# Reading a nanobody interface on shikimate dehydrogenase

The target, shikimate dehydrogenase (NADP(+)) from Edwardsiella ictaluri: MQQFAVFGHPIKHSQSPRIHRLFAQQTGIALSYEAMLAPLDDFPAFAMAFFQQGGRGANVTTPFKEQAWQMADVLTPRARLAGAVNTLHWQNARLLGDNTDGVGLVSDLHRLAMIGDASRVLLLGAGGAARGVILPLLEQGCRIALANRTHARAQALAAAFQAQGAIEALPYDALGTHTFDLIINATASGLQGELPPLPRSIIRPDCACYDMFYRAGATPFLAWVQQQGAVRLADGFGMLVAQAAHAFSLWHGIMPQIAPVLIQLRQEPVG

The starting nanobody, numbered sequentially rather than by an antibody scheme: QVQLVESGGGLVQPGRSLRLSCAASGYLLSLFSVAWYRQAPGKQRELVASIFVFGRTKYADSVKGRFTISRDNGKNTVYLQMNSLKPEDTAVYYCNVGSGLYWGQGTQVTVSS

The two are predicted to dock like this:
């Protein structure tokens, strides 16, 4: 039986163990998957002990994704550009670091029919969540407008990806002169009700709105855009399952089916 | 361990076709972007075609309409179908996985009368 974990602090409410057990049942793969509270002051040693004691792979969540990035022996290109690792794979005494958040997002956007050829995408935020999804969006041919409260951070982030595709930084007061096919919120502060100052004119019925975060019920961001007339809405729960499917595929060589797991998780109580 | 094996190169006359293959062992090609590059003698290596994780493709202007990149996930293989070959297509063709993460050793394509 192969051993897997998710590392985080806190970690008690992680859905990853449940998601990966469902994928294991679906695919017939024997594994254990545990949520592990990692210490804030010595994450690399904690993670290495797990692998040295027989662990084969782990997911990494807040606040350890950058430390996982630094400790990996080999980085996939998407992890290298993201500056953060959410997936570790231990093979032959070598640690591979990957980031599946962006391909998870794109998988969910495809499932929801929210992304298409040359989609004009507004990405809100310039932190790690936004950075982690830029490359897969650009590889889909999306044209990204990046907006952030601190405009200089959006400019720096856009510049870092100029070679990979069409990306620009826009200040919030310029957004009203643009038309977007999709607006993605990548700011966690939205869960506390801190909404970006979006002009109402860009929130149209034909514009999809996606929040990379989720909670019980509508997130404040999604509630607000719905009030402005948005009808194509989704939160990050589908992204959560999809990023896990990509991590599972990296470890096991099989891409599990996402939709049955999403259906099952919605039928069961959230712990 | 990850291995990439290119095949399908050779000597052909102008106007003919070739199909290059890039087969992988040790991981699924469907997880990553795959690209074909080529390098002619004395020239810089250039991108020819890309296929991305979700199937979008991109081509160099010099090969658009003549070359087609495709993926067969069942065989864990990526192909480059090269039609209407010209002498200027003569080069060593390289498979690249993961935007520079893994490279094959290359396969020679020579287009000459």
């Amino acid at each position: 039986m192969q051993q897997f974990a998710v590392f985080g602090h806190p970690i008690k409410h992680s859905q990853s163990p449940r998601i990966h057990r469902l994928f294991a049942q679906q695919t017939g793969i024997a594994l254990s998957y545990e949520a592990m509270l990692a210490p804030l002051d010595d994450f690399p040693a904690f993670a290495m002990a797990f692998f040295q004691q027989g662990g084969r792979g782990a997911n990494v969540t807040t606040p350890f994704k950058e430390q996982a990035w630094q400790m990996a022996d080999v980085l996939t290109p998407r992890a290298r550009l993201a500056g953060a690792v959410n997936t570790l794979h231990w093979q032959n005494a070598r640690l591979l670091g990957d980031n599946t958040d962006g391909v998870g997002l794109v998988s969910d956007l495809h499932r929801l029919a929210m992304i298409g050829d040359a989609s004009r995408v507004l990405l809100l935020g310039a932190g790690g969540a936004a950075r982690g999804v830029i490359l897969p969006l650009l590889e889909q041919g999306c044209r990204i407008a990046l907006a952030n409260r601190t405009h200089a951070r959006a400019q720096a982030l856009a510049a870092a990806f100029q070679a990979q595709g069409a990306i620009e930084a826009l200040p919030y007061d310029a957004l009203g002169t643009h038309t977007f096919d999709l607006i993605i919120n990548a700011t966690a502060s939205g869960l506390q009700g801190e909404l970006p100052p979006l002009p109402r004119s860009i929130i149209r019925p034909d514009c999809a709105c996606y929040d990379m975060f989720y909670r019980a019920g509508a997130t404040p961001f999604l509630a607000w855009v719905q009030q402005q007339g948005a009808v194509r809405l989704a939160d990050g729960f589908g992204m959560l399952v999809a990023q896990a499917a990509h991590a599972f595929s990296l470890w096991h060589g099989i891409m599990p089916q996402i939709a049955p797991v999403l259906i099952q998780l919605r039928q069961e109580p959230v712990g | 361990q990850v291995q990439l094996v290119e095949s399908g190169g050779g000597l052909v006359q102008p106007g003919r076709s070739l199909r290059l293959s890039c087969a992988a062992s040790g991981y699924l090609l469907s997880l990553f972007s795959v690209a074909w590059y080529r390098q002619a003698p004395g020239k810089q290596r250039e991108l020819v075609a890309s296929i991305f994780v979700f199937g979008r493709t991109k081509y160099a202007d010099s090969v658009k309409g003549r070359f087609t990149i495709s993926r067969d996930n069942g065989k864990n293989t990526v192909y480059l179908q090269m039609n209407s070959l010209k002498p200027e297509d003569t080069a060593v063709y390289y498979c690249n996985v993961g935007s520079g993460l893994y490279w094959g050793q290359g396969t020679q394509v020579t287009v000459s009368s």

The site spans several target helices and neighboring loops and strands. The binder's CDR1 lies against Arg78, Leu250 and Glu139, its CDR2 reaches from Val103 and His110 to Glu139, and its CDR3 meets Pro77. All structures and binding outcomes here are computationally predicted, not measured. Each mutant is built on, and compared with, the best design so far, called the incumbent.

## 1. Position 52

Methionine goes in place of the binder's Phe52, which rests against the target's Glu139. The calculation strongly disfavors it and finds no reliable pose. A flat, rigid ring may cover the glutamate's carbon chain better than a flexible side chain can.

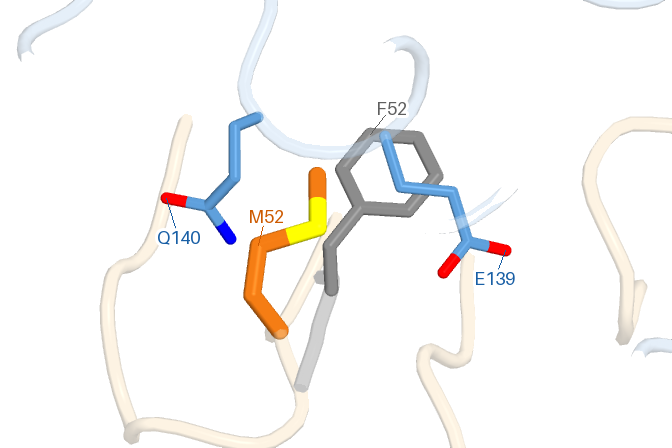
Methionine in place of Phe52 near Glu139 and Gln140, with the old side chain gray, the new one orange and target residues blue. The close-ups each come from a single predicted structure, whose polar contacts are dashed; the text follows the consensus of the predictions, so the two can differ.

## 2. Positions 56 and 99

This mutant has glycine in place of Arg56 and proline in place of Ser99. The arginine hydrogen-bonds to the target's Glu139 backbone and lies along Gln140 and Gly141, while the serine touches Pro77. The predicted loss is large, and no credible complex emerges. Glycine cannot replace the arginine's contacts, but either mutation could be responsible.

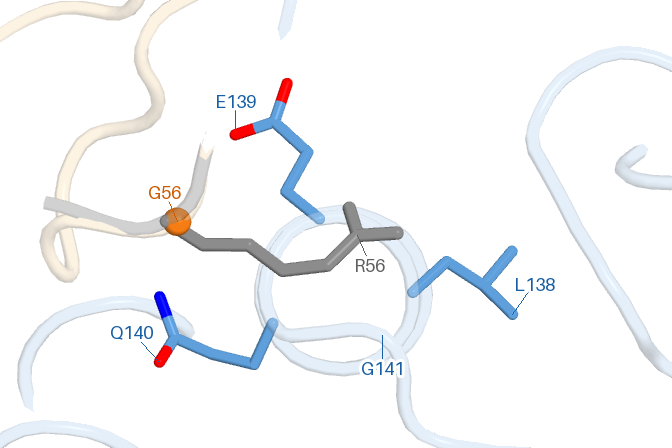
Glycine in place of Arg56, laid onto the earlier pose beside target residues Leu138 to Gly141.

## 3. Positions 56 and 99

Glycine in place of Arg56 now comes with tyrosine in place of Ser99, altering the same contacts around the target's Glu139 and Pro77. This mutant also scores far below the incumbent, with its pose unresolved. Suspicion falls on the shared glycine, though it is never tested alone.

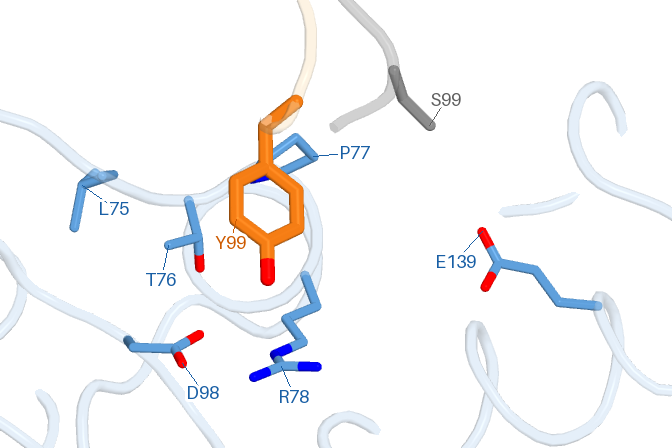
Tyrosine in place of Ser99, laid onto the earlier pose near the target's Thr76, Pro77 and Arg78.

## 4. Positions 32 and 52

Here alanine stands in place of Phe32, which contacts the target's Thr76, Arg78 and Leu250, and leucine in place of Phe52, the neighbor of Glu139. The pair is expected to hurt badly, and the binder cannot be placed with confidence. Losing both rings probably removes too much packing surface, though their shares cannot be separated.

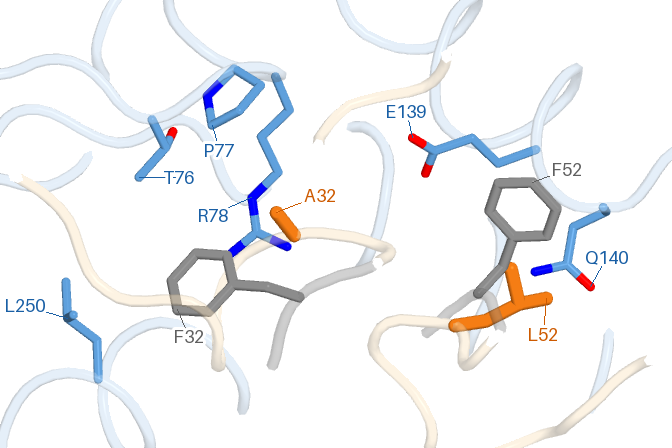
Alanine in place of Phe32 and leucine in place of Phe52, with the target's Thr76, Arg78, Glu139 and Leu250.

## 5. Position 102

Methionine goes in place of Tyr102, a CDR3 residue with no consistent target contact. The result is a predicted gain, and this mutant becomes the incumbent. Methionine makes no lasting contact either, so the contacts do not explain the improvement.

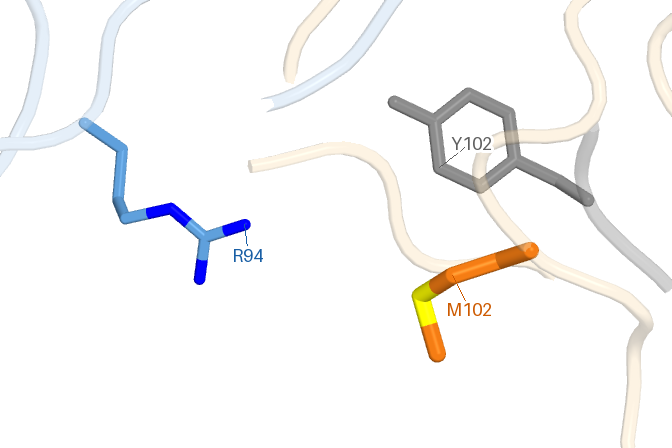
Methionine in place of Tyr102, shown with the target's Arg94.

## 6. Position 32

Next comes glutamate in place of Phe32, whose ring now lies against the target's Arg78 and Leu250. The mutant is expected to be a much weaker binder and has no trustworthy pose. A nearby arginine does not guarantee a useful salt bridge, and the leucine probably favors a large nonpolar partner.

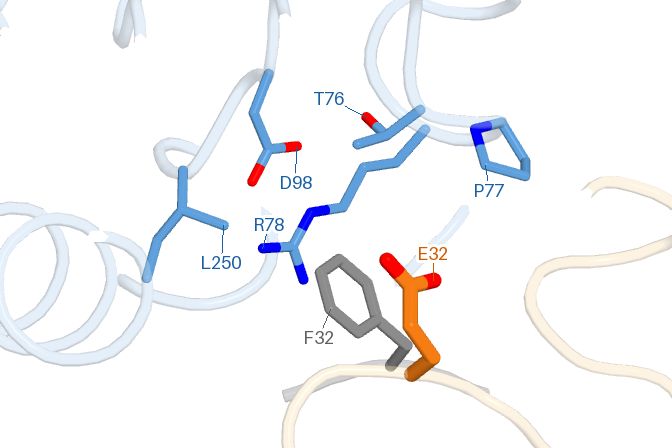
Glutamate in place of Phe32, near the target's Thr76, Arg78 and Leu250.

## 7. Position 31

This mutant puts arginine in place of Leu31, which packs against the target's Ser249 and Leu250 and hydrogen-bonds to Arg78 through its backbone. It scores far below the incumbent, with no dependable placement. A long cation may be hard to accommodate in this spot, close to the positive Arg78.

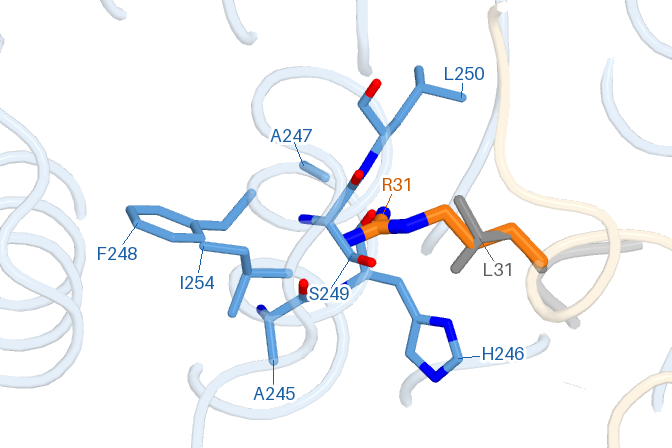
Arginine in place of Leu31, laid onto the earlier pose near the target's His246, Ser249 and Leu250.

## 8. Position 54

Tyrosine goes in place of Phe54, which nestles against Val103, Val106, Ser107 and His110 on a target helix. The calculation strongly disfavors it and settles on no convincing pose. The only addition is a hydroxyl, suggesting that the site lacks room or a hydrogen-bond partner for it.

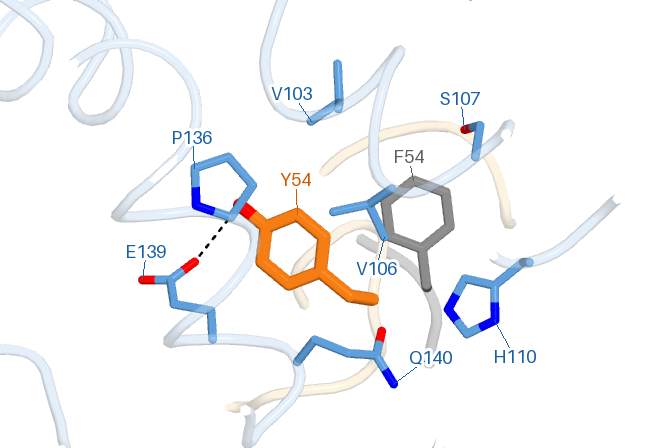
Tyrosine in place of Phe54, among the target's Val103, Val106, Ser107 and His110.

## 9. Positions 54 and 56

Tyrosine in place of Phe54, on that same helix, is paired with threonine in place of Arg56. In this incumbent the arginine adds a salt bridge with the target's Asp117 to its contacts from Glu139 to Gly141. A large predicted loss follows, again without a reliable pose. Tyrosine alone is already damaging, so this says little about threonine.

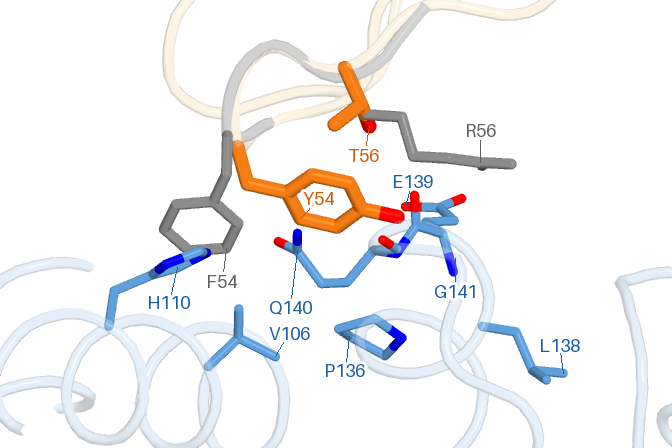
Tyrosine in place of Phe54 and threonine in place of Arg56, laid onto the earlier pose near the target's Val106, His110 and Glu139.

## 10. Positions 99 and 101

This mutant combines proline in place of Ser99, which grazes the target's Leu75 and Pro77, with alanine in place of Leu101, which packs against Val74 and Leu96. The pair is expected to help, and both mutations enter the incumbent.

Pro99 only brushes Leu75, and Ala101 only brushes Pro77. Added packing cannot explain the gain, though a change in loop shape might. Proline's acceptance here also points toward Gly56 as the problem in mutant 2.

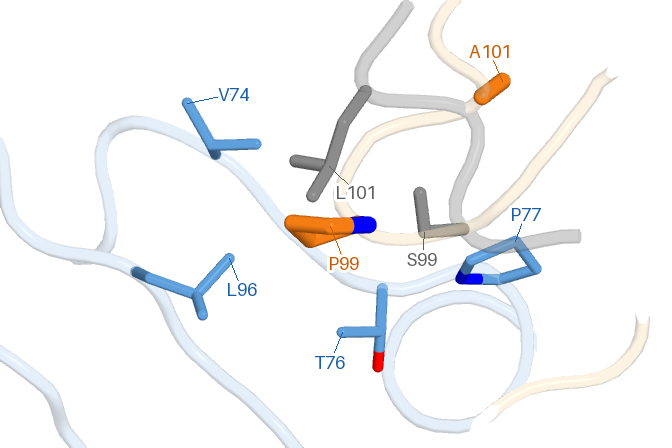
Proline in place of Ser99 and alanine in place of Leu101, near the target's Val74, Pro77 and Leu96.

## 11. Positions 28 and 54

Tyrosine goes in place of Leu28, which touches the target's Gly253, and leucine in place of Phe54, which sits on the helix from Val103 to His110. The mutant scores far below the incumbent.

The pose shifts, with Tyr28 just skimming Leu250 and Leu54 keeping only Val103 and Val106. The binder's Arg56 gains a hydrogen bond to the Gln140 backbone, but its Tyr27 loses hydrogen bonds to the target's His89 and Gln91. Leucine may be too small to replace the ring, though Tyr28 could also contribute.

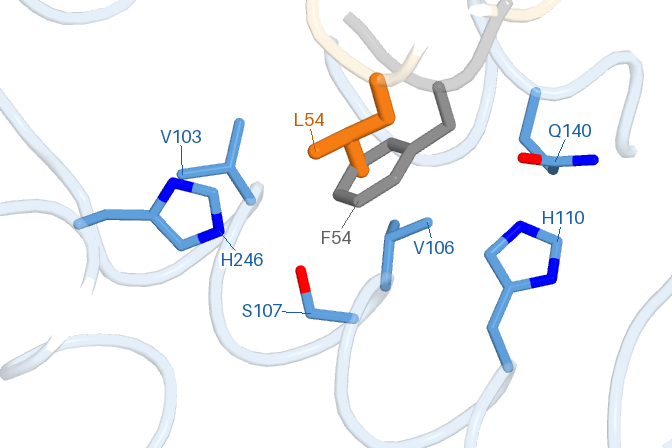
Leucine in place of Phe54, with the target's Val103, Val106, Ser107 and His110.

## 12. Position 99

Now leucine stands in place of Pro99, which has only a glancing contact with the target's Leu75. The calculation favors this mutant, making it the incumbent. Leu99 packs against Val74 and Thr76, probably because its longer nonpolar side chain reaches surface that proline cannot.

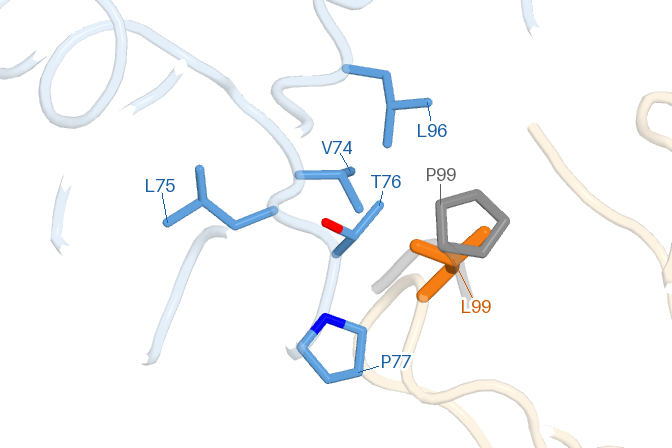
Leucine in place of Pro99, beside target residues Val74 to Pro77.

## 13. Positions 31 and 97

Serine goes in place of Leu31, the partner of the target's Arg78, Ser249 and Leu250, and isoleucine in place of Val97, which lightly touches Pro77. Predicted binding is essentially unchanged, so the incumbent stays.

Ser31 keeps the backbone bond to Arg78 and trades packing for a hydrogen bond to Ser249, while Ile97 still just grazes Pro77. The binder's Gln1 gains a hydrogen bond to Asn92, and its Leu99 reaches Leu96. These gains may offset the lost packing.

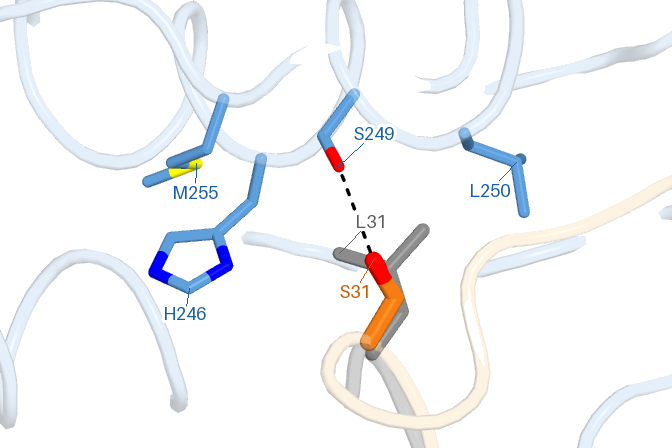
Serine in place of Leu31, near the target's Ser249 and Leu250.

## 14. Position 54

This mutant has isoleucine in place of Phe54, which now touches the target's His246 as well as Val103, Val106, Ser107 and His110. It is expected to be a far weaker binder.

Ile54 retains only His110, and the pose shifts. The binder's Tyr27 loses His89 and Gln91, despite new packing by Phe32 on Arg78, Val97 on Pro77 and Leu99 on Leu135. Together with the tyrosine and leucine variants, this suggests that the site needs phenylalanine's shape as well as its nonpolar character.

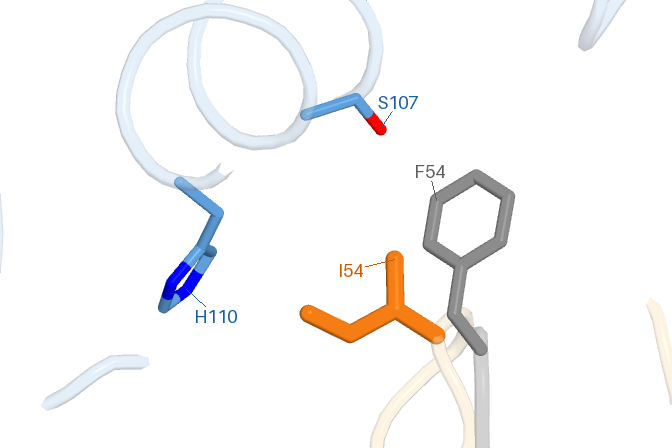
Isoleucine in place of Phe54 near the target's Ser107 and His110, with the old binder laid onto the new pose.

## 15. Position 31

Proline goes in place of Leu31, again beside the target's Arg78, Ser249 and Leu250. The predicted loss is large.

Pro31 keeps the backbone bond to Arg78 and the Leu250 contact, but loses Ser249. The binder's Leu99 picks up Pro77, while its Tyr27 lets go of His89 and Gln91. Since serine appears tolerable here, the likelier cause is proline's backbone constraint on CDR1 rather than its small size.

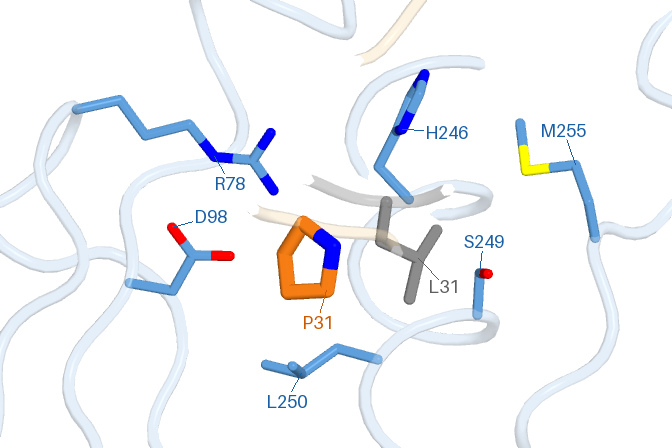
Proline in place of Leu31, near the target's Arg78, Ser249 and Leu250.

## The resulting design

Mutant 12 is the best overall, carrying leucine in place of Ser99, alanine in place of Leu101 and methionine in place of Tyr102. It scores far above the start, with a confidently modelled interface.

Its sequence: QVQLVESGGGLVQPGRSLRLSCAASGYLLSLFSVAWYRQAPGKQRELVASIFVFGRTKYADSVKGRFTISRDNGKNTVYLQMNSLKPEDTAVYYCNVGLGAMWGQGTQVTVSS

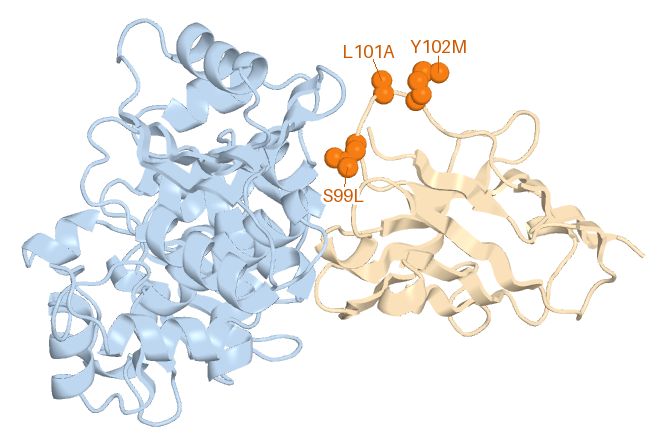
The final complex, with the target pale blue, the binder pale orange and the side chains that differ from the start as orange spheres.

## What this target wants

In CDR2, the predictions favor phenylalanine at 54 against the target helix from Val103 to His110, and phenylalanine at 52 against Glu139. They also support keeping Arg56 for the Glu139 backbone, although it is only ever changed alongside another residue.

In CDR1, they favor a large nonpolar ring at 32 near the target's Thr76, and leucine or perhaps serine at 31 near Ser249. The favored design also retains hydrogen bonds from its Tyr27 to His89 and Gln91 and from its Ser33 to Glu139, though neither position is mutated.

CDR3 supplies all the predicted gains. Leucine at 99 suits the target's Val74 and Thr76, while the contributions of Ala101 and Met102 remain unexplained.

The calculations argue against charge at 31 or 32, proline at 31, an added hydroxyl at 54, and aliphatic substitutes for either CDR2 ring.